# Reading a Minibinder Against a Rhizobium STAS Domain Protein, Swap by Swap

## The starting design and how it sits

The target is a STAS domain-containing protein from an unclassified Rhizobium. The binder is a minibinder of 81 residues.

Target sequence: MSGKAMKKLSLEKILDLNEASALHGKLMSMRGSDLAIDGSAVERCGALCIQVLMSASKTWEQEKLSFKFSNISDALVKTMQLIGVNHEMMLAKESKQ

Starting design: MTIEEIKEVVKEIVREAKNGKELAKEVFKLAEKTGHPWFAIAAAIDVLEESGSGKDDKTNKKDMKELIKFYREHGFEFILL

Computed backbone of the complex, before any changes:
């Protein structure tokens, strides 16, 4: 019987192009557990960091683990809207299908 | 290729491209090569948005619109896969 250990990741204030590699590495190191993402502190976010987060969300889904945003800042929403990503899909989503 | 390698190549592509058509062509070549096509496109959008890419504002905005349009047309498929 394995115990579930939910992990939490608080995103930094600046998630621009320069932060994408570190964010990706951090997410990869956290695989194997349910993950809650707190994005409330983000003041600037680029498209690459959003794509890193989306790719990670898909990886968690394929491994049948939870990948959920507990909070999403206005800065994150703005970048998501810029590139056509629906931010409602990133929030604590219900399982469908 | 790593995200860091993609980032460096994209910065060079944006700096060297003479127009938006050439920029898109080179970004797409990189995307095909890496197996991470949307990382390359997203990185290019970020480089252009910084306005410090070494190109004038008007040209950068035009090139960015082209890349964003392409991302929107195909980016959601990446999320769904």
């Amino acid at each position: 019987m394995s115990g579930k250990a939910m992990k939490k990741l608080s995103l930094e204030k600046i998630l621009d192009l320069n932060e994408a590699s570190a964010l990706h590495g951090k997410l990869m190191s956290m695989r194997g557990s349910d993950l809650a993402i707190d994005g409330s502190a983000v003041e600037r976010c680029g498209a690459l960091c959003i794509q890193v987060l989306m790719s990670a969300s898909k990886t968690w889904e394929q491994e049948k683990l939870s990948f959920k945003f507990s909070n999403i800042s206005d800065a994150l929403v703005k970048t998501m809207q810029l590139i056509g990503v629906n931010h409602e899909m990133m929030l604590a989503k219900e399982s469908k299908q | 290729m790593t995200i860091e390698e993609i980032k460096e190549v994209v910065k060079e592509i944006v700096r060297e491209a003479k127009n938006g058509k050439e920029l898109a062509k080179e970004v797409f070549k990189l995307a095909e090569k890496t197996g991470h096509p949307w990382f390359a496109i997203a990185a290019a959008i970020d480089v252009l948005e910084e306005s410090g890419s070494g190109k004038d504002d008007k040209t950068n905005k035009k090139d960015m619109k082209e890349l964003i349009k392409f991302y929107r047309e195909h980016g959601f498929e990446f999320i769904l896969l």

In the modelled complex, three binder helices meet the target. On helix 1, Ile3 packs against the target's Ala20, Ser21 and His24, and Lys7 lies on Leu17 and Leu48. Helix 3 supplies Trp38, Phe39, Ala42, Ile45 and Asp46, which run along the target's segment from Gly46 to Ser55. On helix 4, Ile68, Tyr71 and Arg72 reach the target's Gln81 to Ile83, and Tyr71 also hydrogen-bonds to Gln51.

Structures and outcomes alike are computed, not measured: a structure prediction model's rating of the interface stands in for the effect of each swap. Each mutant is compared with the current lead, which at first is the starting design.

## Threonine in place of Ile45

Q: Ile45 sits on binder helix 3. What happens when threonine takes its place?

A: The mutant is a much poorer predicted binder, so the starting design remains the current lead. Ile45 packs on the target's Ala47; with threonine, the model finds no placement it trusts, so no new contacts can be read. A likely reason is that threonine is more polar and gives less greasy surface to a nonpolar neighbor.

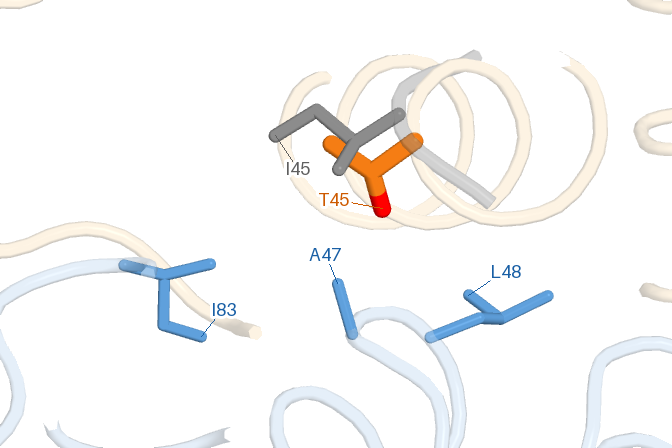
Threonine in place of Ile45, laid onto the earlier design's pose, with the old side chain gray, the new one orange and the target's Ala47, Leu48 and Ile83 blue. Only one of the repeated predictions is pictured each time, with dashes for its possible hydrogen bonds; the text follows the consensus of the predictions, so the two can differ.

## Glutamine in place of Phe39

Q: Also on helix 3, how does glutamine do in place of Phe39?

A: This swap is predicted to impair binding severely, and the current lead is unchanged. Phe39 lies across the target's Leu48, Gln51, Val52 and Ser55, the broadest packing of any residue in the starting interface. The glutamine mutant has no reliable modelled pose. Probably a polar, non-aromatic chain cannot replace the ring's nonpolar surface.

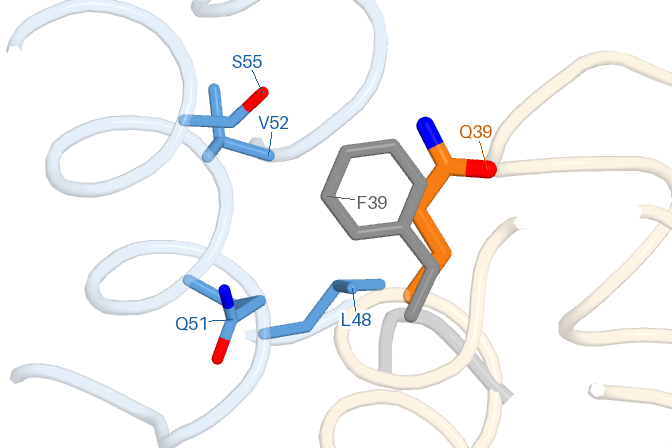
Glutamine in place of Phe39, laid onto the earlier design's pose, near the target's Leu48, Gln51, Val52 and Ser55.

## Histidine in place of Ile3

Q: Near the start of helix 1, can histidine stand in for Ile3?

A: The modelled interaction gets weaker, and the swap is not kept. Ile3 packs on the target's Ala20, Ser21 and His24, whereas the histidine mutant is not placed with confidence. Histidine is the more polar side chain, which may make it a weaker partner for a contact built on packing.

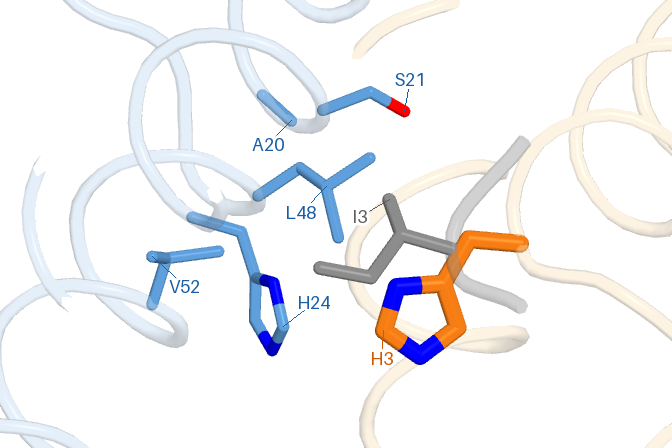
Histidine in place of Ile3, with the target's Ala20, Ser21, His24, Leu48 and Val52.

## Valine in place of Ala42, with glutamine in place of Leu81

Q: Two swaps arrive together, one on helix 3 and one in the binder's C-terminal tail. What does the pair do?

A: Together they make a far poorer predicted binder, and the starting design still leads. Ala42 packs on the target's Ala47 and Leu48, while Leu81 has no steady contact with the target. The double mutant gives no dependable pose, so the contacts cannot show which swap does the harm, or whether both do.

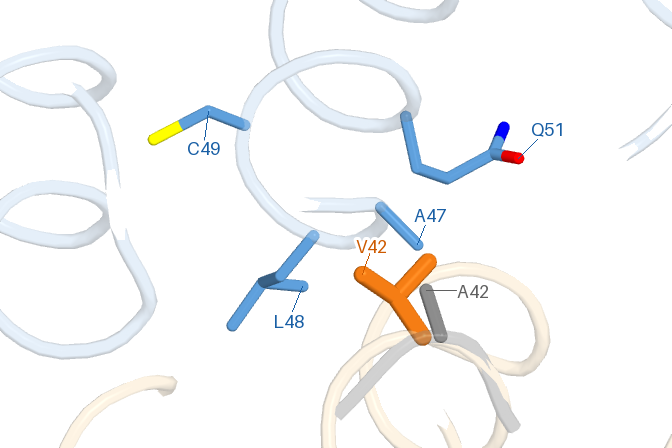
Valine in place of Ala42, laid onto the earlier design's pose, with the target's Ala47, Leu48, Cys49 and Gln51.

## Aspartate in place of Phe78

Q: Phe78 is in the tail after helix 4. What if it becomes aspartate?

A: This mutant is predicted to improve binding, and it becomes the current lead. Phe78 only grazes the target's Gln51 and Ser55. With aspartate there, the residue's backbone hydrogen-bonds to Ser55, and the binder's Arg72 now packs on the target's Gly84. One plausible reason is that a charged side chain is more at ease than a large greasy ring where so little of it is covered.

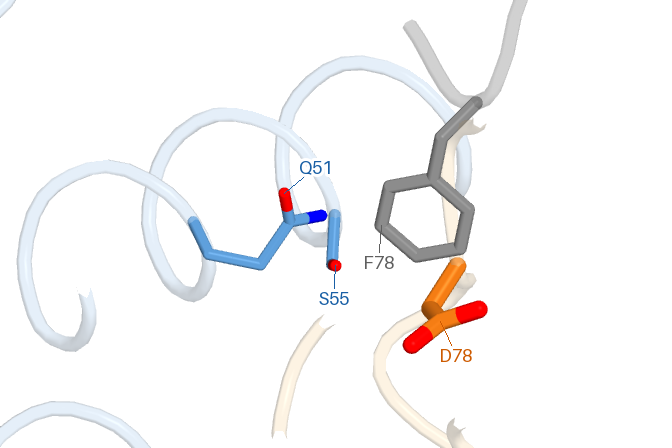
Aspartate in place of Phe78, with the old binder laid onto the new pose and the target's Gln51 and Ser55 shown.

## Glutamine in place of Trp38

Q: At the start of helix 3, what follows when Trp38 gives way to glutamine?

A: The mutant is a better predicted binder and takes over as the current lead, now carrying Asp78 and Gln38. Both the old tryptophan and the new glutamine pack on the target's Gln51, while the binder's Ile3 loses its contact with Ala20. The contact list therefore does not account for the gain, though a polar amide facing another polar amide is a reasonable match.

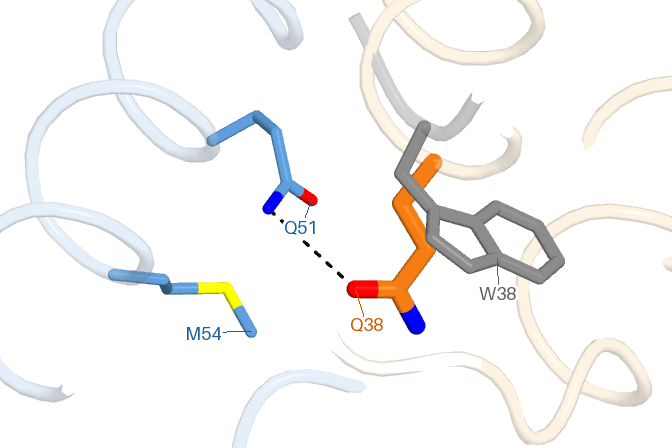
Glutamine in place of Trp38, beside the target's Gln51 and Met54.

## Leucine in place of Phe39, with phenylalanine in place of Tyr71

Q: How does the current lead respond when these helix 3 and helix 4 positions change together?

A: The modelled interaction gets far weaker, and the pair is dropped. In the lead, Phe39 packs on the target's Gln51, Val52 and Ser55; Leu39 meets only Leu48. Tyr71 gives up its hydrogen bond to Gln51 and its packing on Ile83, and Phe71 finds no steady partner. The whole pose shifts, and Ile68 and Arg72 lose contacts too. The two swaps cannot be judged separately here.

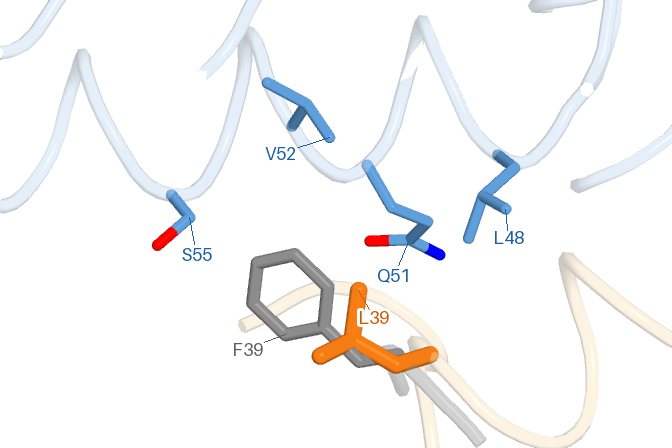
Leucine in place of Phe39, with the target's Leu48, Gln51, Val52 and Ser55.

## Glycine in place of Ala42

Q: What does removing the small side chain of Ala42 do?

A: Predicted binding hardly changes, and the current lead stays. Alanine's packing on the target's Ala47 and Leu48 thins to a light touch. Elsewhere, Phe39 picks up His24 and Leu48, while Asp78 loses its backbone hydrogen bond to Ser55. Only a methyl group is removed, and these gains and losses may roughly cancel.

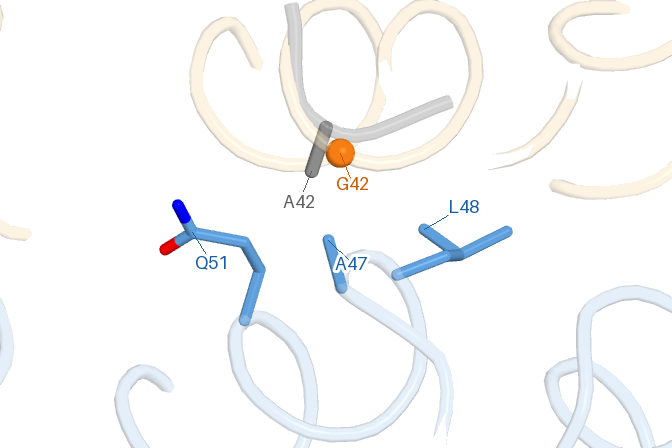
Glycine in place of Ala42, with the target's Ala47, Leu48 and Gln51.

## Glutamate in place of Phe76

Q: Phe76 is in the loop after helix 4. Does glutamate change the picture?

A: The mutant is predicted to bind about as well as the current lead, which is kept. Neither side chain has a steady contact with the target, which fits the flat result. The neighboring Glu77 does lose a salt bridge with the target's Lys58, apparently at little cost.

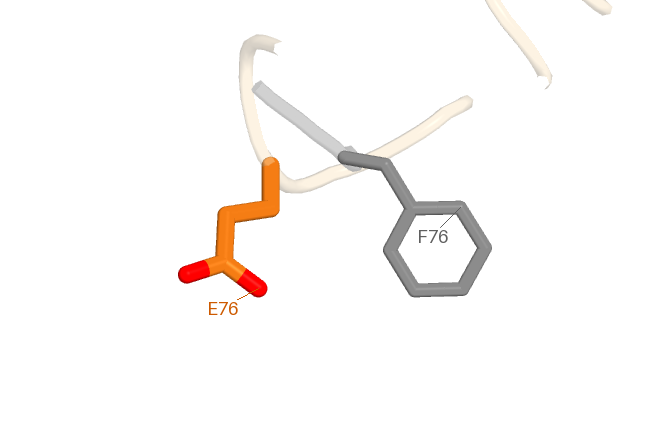
Glutamate in place of Phe76, with no target residue close enough to be drawn.

## Valine in place of Ala42

Q: Here valine replaces Ala42 by itself, in the current lead. How does it fare?

A: It makes no real difference to predicted binding, and the lead keeps its alanine. Valine holds the contacts with the target's Ala47 and Leu48 and adds Gln51, so the site appears to have room for a slightly larger nonpolar group. The extra contact brings no visible benefit.

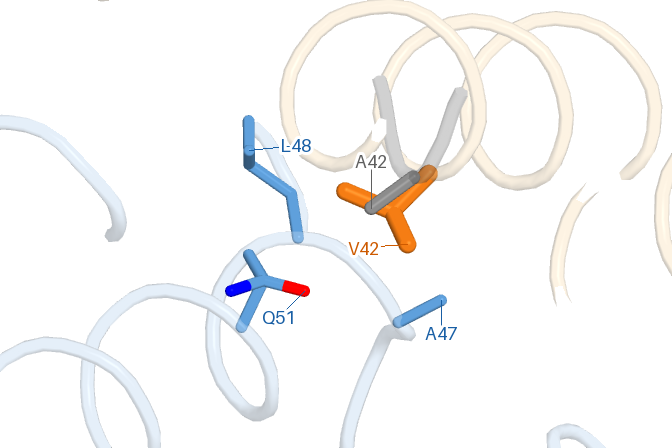
Valine in place of Ala42, with the target's Ala47, Leu48 and Gln51.

## Asparagine in place of Tyr71

Q: What if the Tyr71 ring on helix 4 is exchanged for asparagine alone?

A: The predicted binding is much the same, so the current lead stands. That is surprising on contacts: the hydrogen bond to the target's Gln51 and the packing on Ile83 both vanish, and Arg72 loses contacts as well. A new backbone hydrogen bond from the binder's Leu81 to the target's His24 may offset some of this.

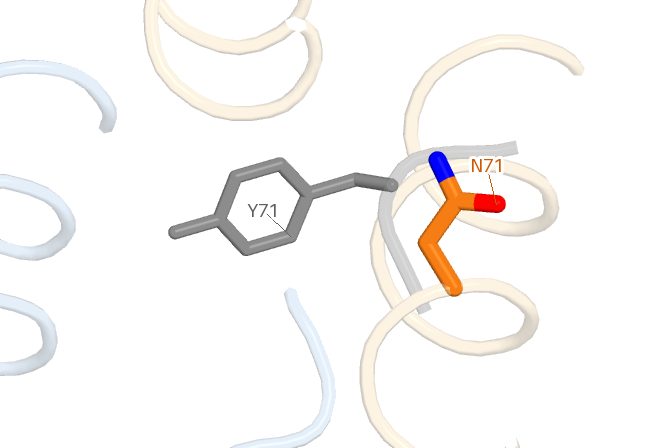
Asparagine in place of Tyr71, with the old binder laid onto the new pose and no target residue close enough to be drawn.

## Serine in place of Arg72

Q: Arg72 is the next residue along helix 4. Can the much shorter serine replace it?

A: Binding is predicted to be nearly unchanged, and the swap is not carried forward. The arginine side chain hydrogen-bonds to the target's backbone at Gln81 and Leu82 and packs on Ile83 and Gly84. Serine, too short to cover the same ground, only brushes the last two. Phe76 gains packing on Met54, which may compensate.

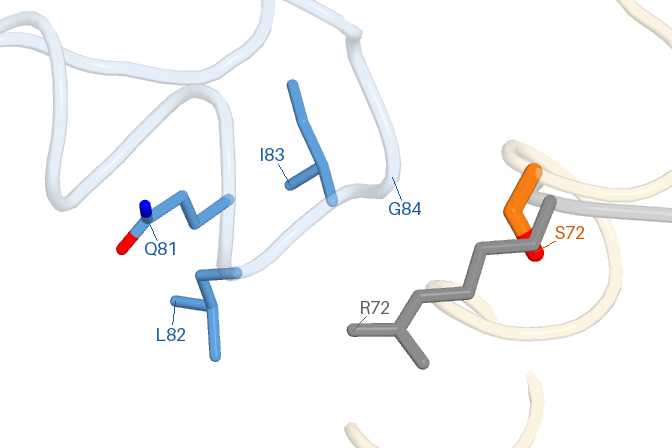
Serine in place of Arg72, with the target's Gln81, Leu82, Ile83 and Gly84.

## Tyrosine in place of Ile45, with tyrosine in place of Asp46

Q: What do two neighboring tyrosines do on helix 3?

A: This double mutant is a far poorer predicted binder, and the current lead is untouched. Ile45 packs on the target's Ala47. Asp46 packs on Leu17, Gly46 and Ala47, and its side chain hydrogen-bonds to the backbone of Ala47 and Leu48. No trustworthy pose emerges with the tyrosines. Two bulky rings may not fit where a smaller pair sits, but the share of each is unknown.

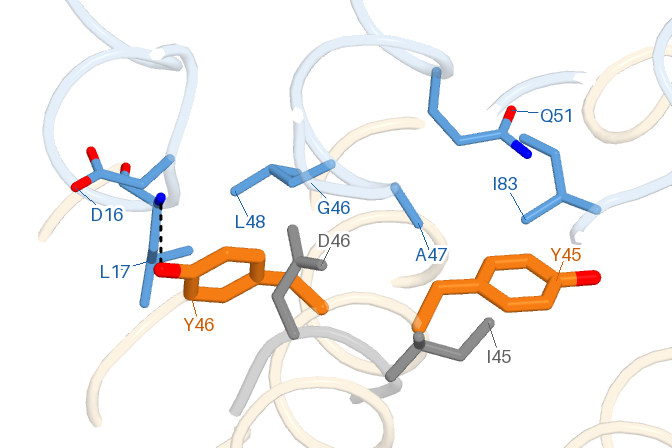
Tyrosines in place of Ile45 and Asp46, with the target's Asp16, Leu17, Gly46, Ala47, Leu48, Gln51 and Ile83.

## Isoleucine in place of Lys7, with lysine in place of Gly75

Q: One swap is on helix 1, the other in the loop after helix 4. What is their joint effect?

A: Together they are predicted to improve binding, and the double mutant becomes the current lead. Lys7 packs on the target's Leu17 and Leu48 and hydrogen-bonds to the backbone of Leu17. Ile7 loses that bond but keeps the packing, and a nonpolar chain suits two leucines. Position 75 touches nothing on the target before or after. Even so, the credit cannot be divided, since neither swap is tried alone.

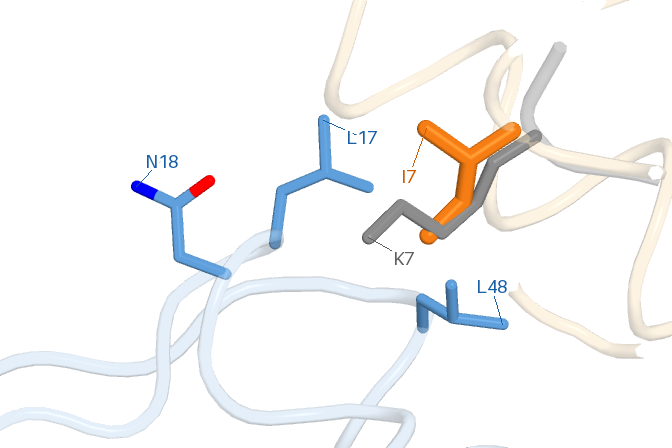
Isoleucine in place of Lys7, with the target's Leu17, Asn18 and Leu48.

## Isoleucine in place of Phe39

Q: Could a branched nonpolar side chain do the work of Phe39?

A: It is a poorer predicted binder, and the current lead keeps its phenylalanine. In this lead Phe39 packs on the target's His24, Leu48, Gln51, Val52 and Ser55; isoleucine holds the middle three but loses His24 and Ser55. The likely reason is size: the smaller side chain covers less of the surface.

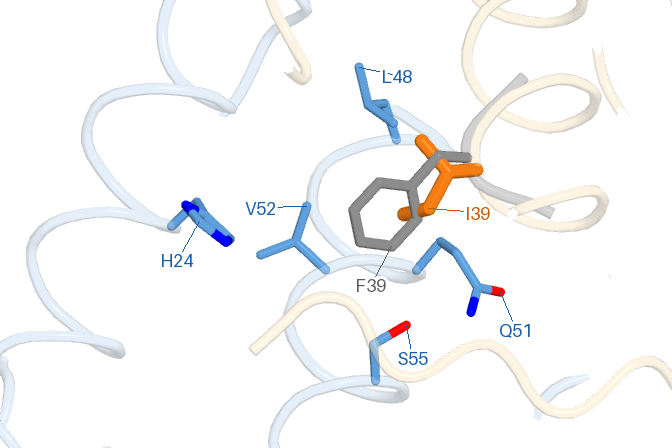
Isoleucine in place of Phe39, with the target's His24, Leu48, Gln51, Val52 and Ser55.

## Valine in place of Ala43, with phenylalanine in place of Ile68

Q: What happens when two nonpolar side chains, on helices 3 and 4, are both enlarged?

A: The modelled interaction gets weaker, and neither swap is kept. Yet local contacts grow: Val43 packs on the target's Leu48, which Ala43 merely grazes, and Phe68 adds Ile83 to the Leu82 contact made by Ile68. The one listed loss is the binder's Leu80 leaving Thr59. These contacts do not explain the decline, and the pair cannot be untangled.

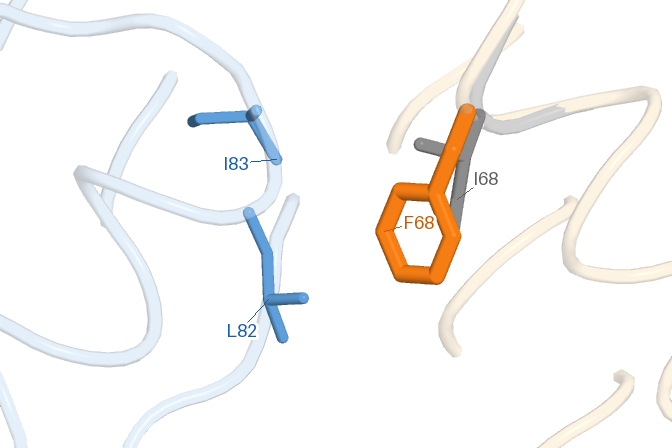
Phenylalanine in place of Ile68, with the target's Leu82 and Ile83.

## Phenylalanine in place of Lys55

Q: Lys55 lies in a loop between helices 3 and 4. What does phenylalanine do there?

A: The swap is predicted to impair binding, and the current lead stays. Neither residue has a steady contact with the target. In the tail, the backbone hydrogen bond to the target's Ser55 passes from Asp78 to Ile79, and Leu80 trades Met28 and Ser55 for Lys58 and Gln62. Contacts give no clear cause, though a greasy ring with no target partner is a plausible burden.

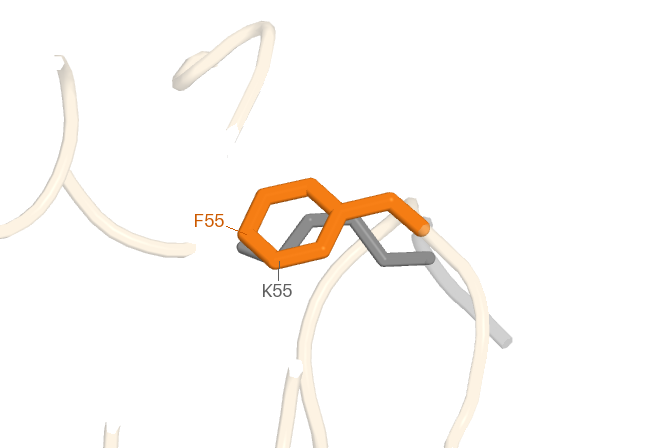
Phenylalanine in place of Lys55, with no target residue close enough to be drawn.

## The resulting design

The overall best is the lead carrying Ile7, Gln38, Lys75 and Asp78. It is a far better predicted binder than the starting design, and its modelled interface is confident.

Final design: MTIEEIIEVVKEIVREAKNGKELAKEVFKLAEKTGHPQFAIAAAIDVLEESGSGKDDKTNKKDMKELIKFYREHKFEDILL

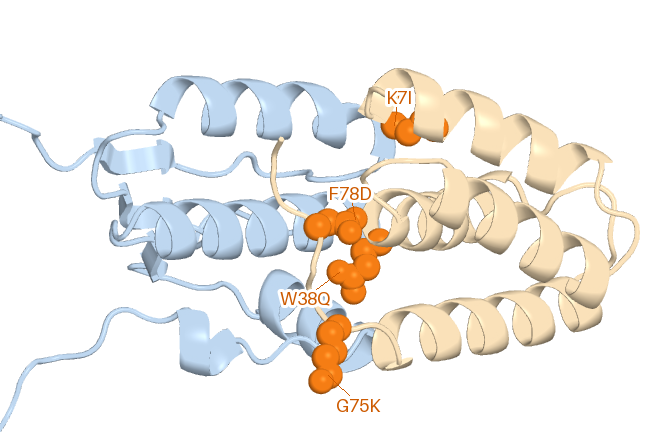
The whole final complex, with the target pale blue, the binder pale orange and the side chains that differ from the start shown as orange spheres.

## What this target wants from a binder

The predictions favor a nonpolar core on helices 1 and 3. Position 39 is the clearest case: it wants phenylalanine, broad and aromatic, over the target's His24 to Ser55 surface. Glutamine and isoleucine each do worse there, and leucine does worse in a pair. Isoleucine is favored over histidine at position 3 and over threonine at position 45. At position 7, isoleucine suits the target's Leu17 and Leu48, though its benefit is tested only alongside Lys75.

Position 42 wants something small, and glycine, alanine and valine look nearly equal there. Asp46 is worth keeping for its hydrogen bonds to the target's backbone, although its only test also changes Ile45.

At the edges, polar side chains do well: glutamine at 38 beside the target's Gln51, and aspartate at 78 near Ser55. On helix 4, Tyr71 and Arg72 make attractive contacts, yet each can be replaced singly at little predicted cost. A visible hydrogen bond is not proof of importance.

The predictions advise against polar swaps in the nonpolar core, against paired tyrosines at 45 and 46, and against a greasy ring at 55, away from the target. Enlarging 43 and 68 together is also disfavored, even though it adds contacts. The tail's Leu80, nestled among the target's His24, Leu27, Met28, Ser55, Ala56 and Thr59, looks valuable but is never tested directly.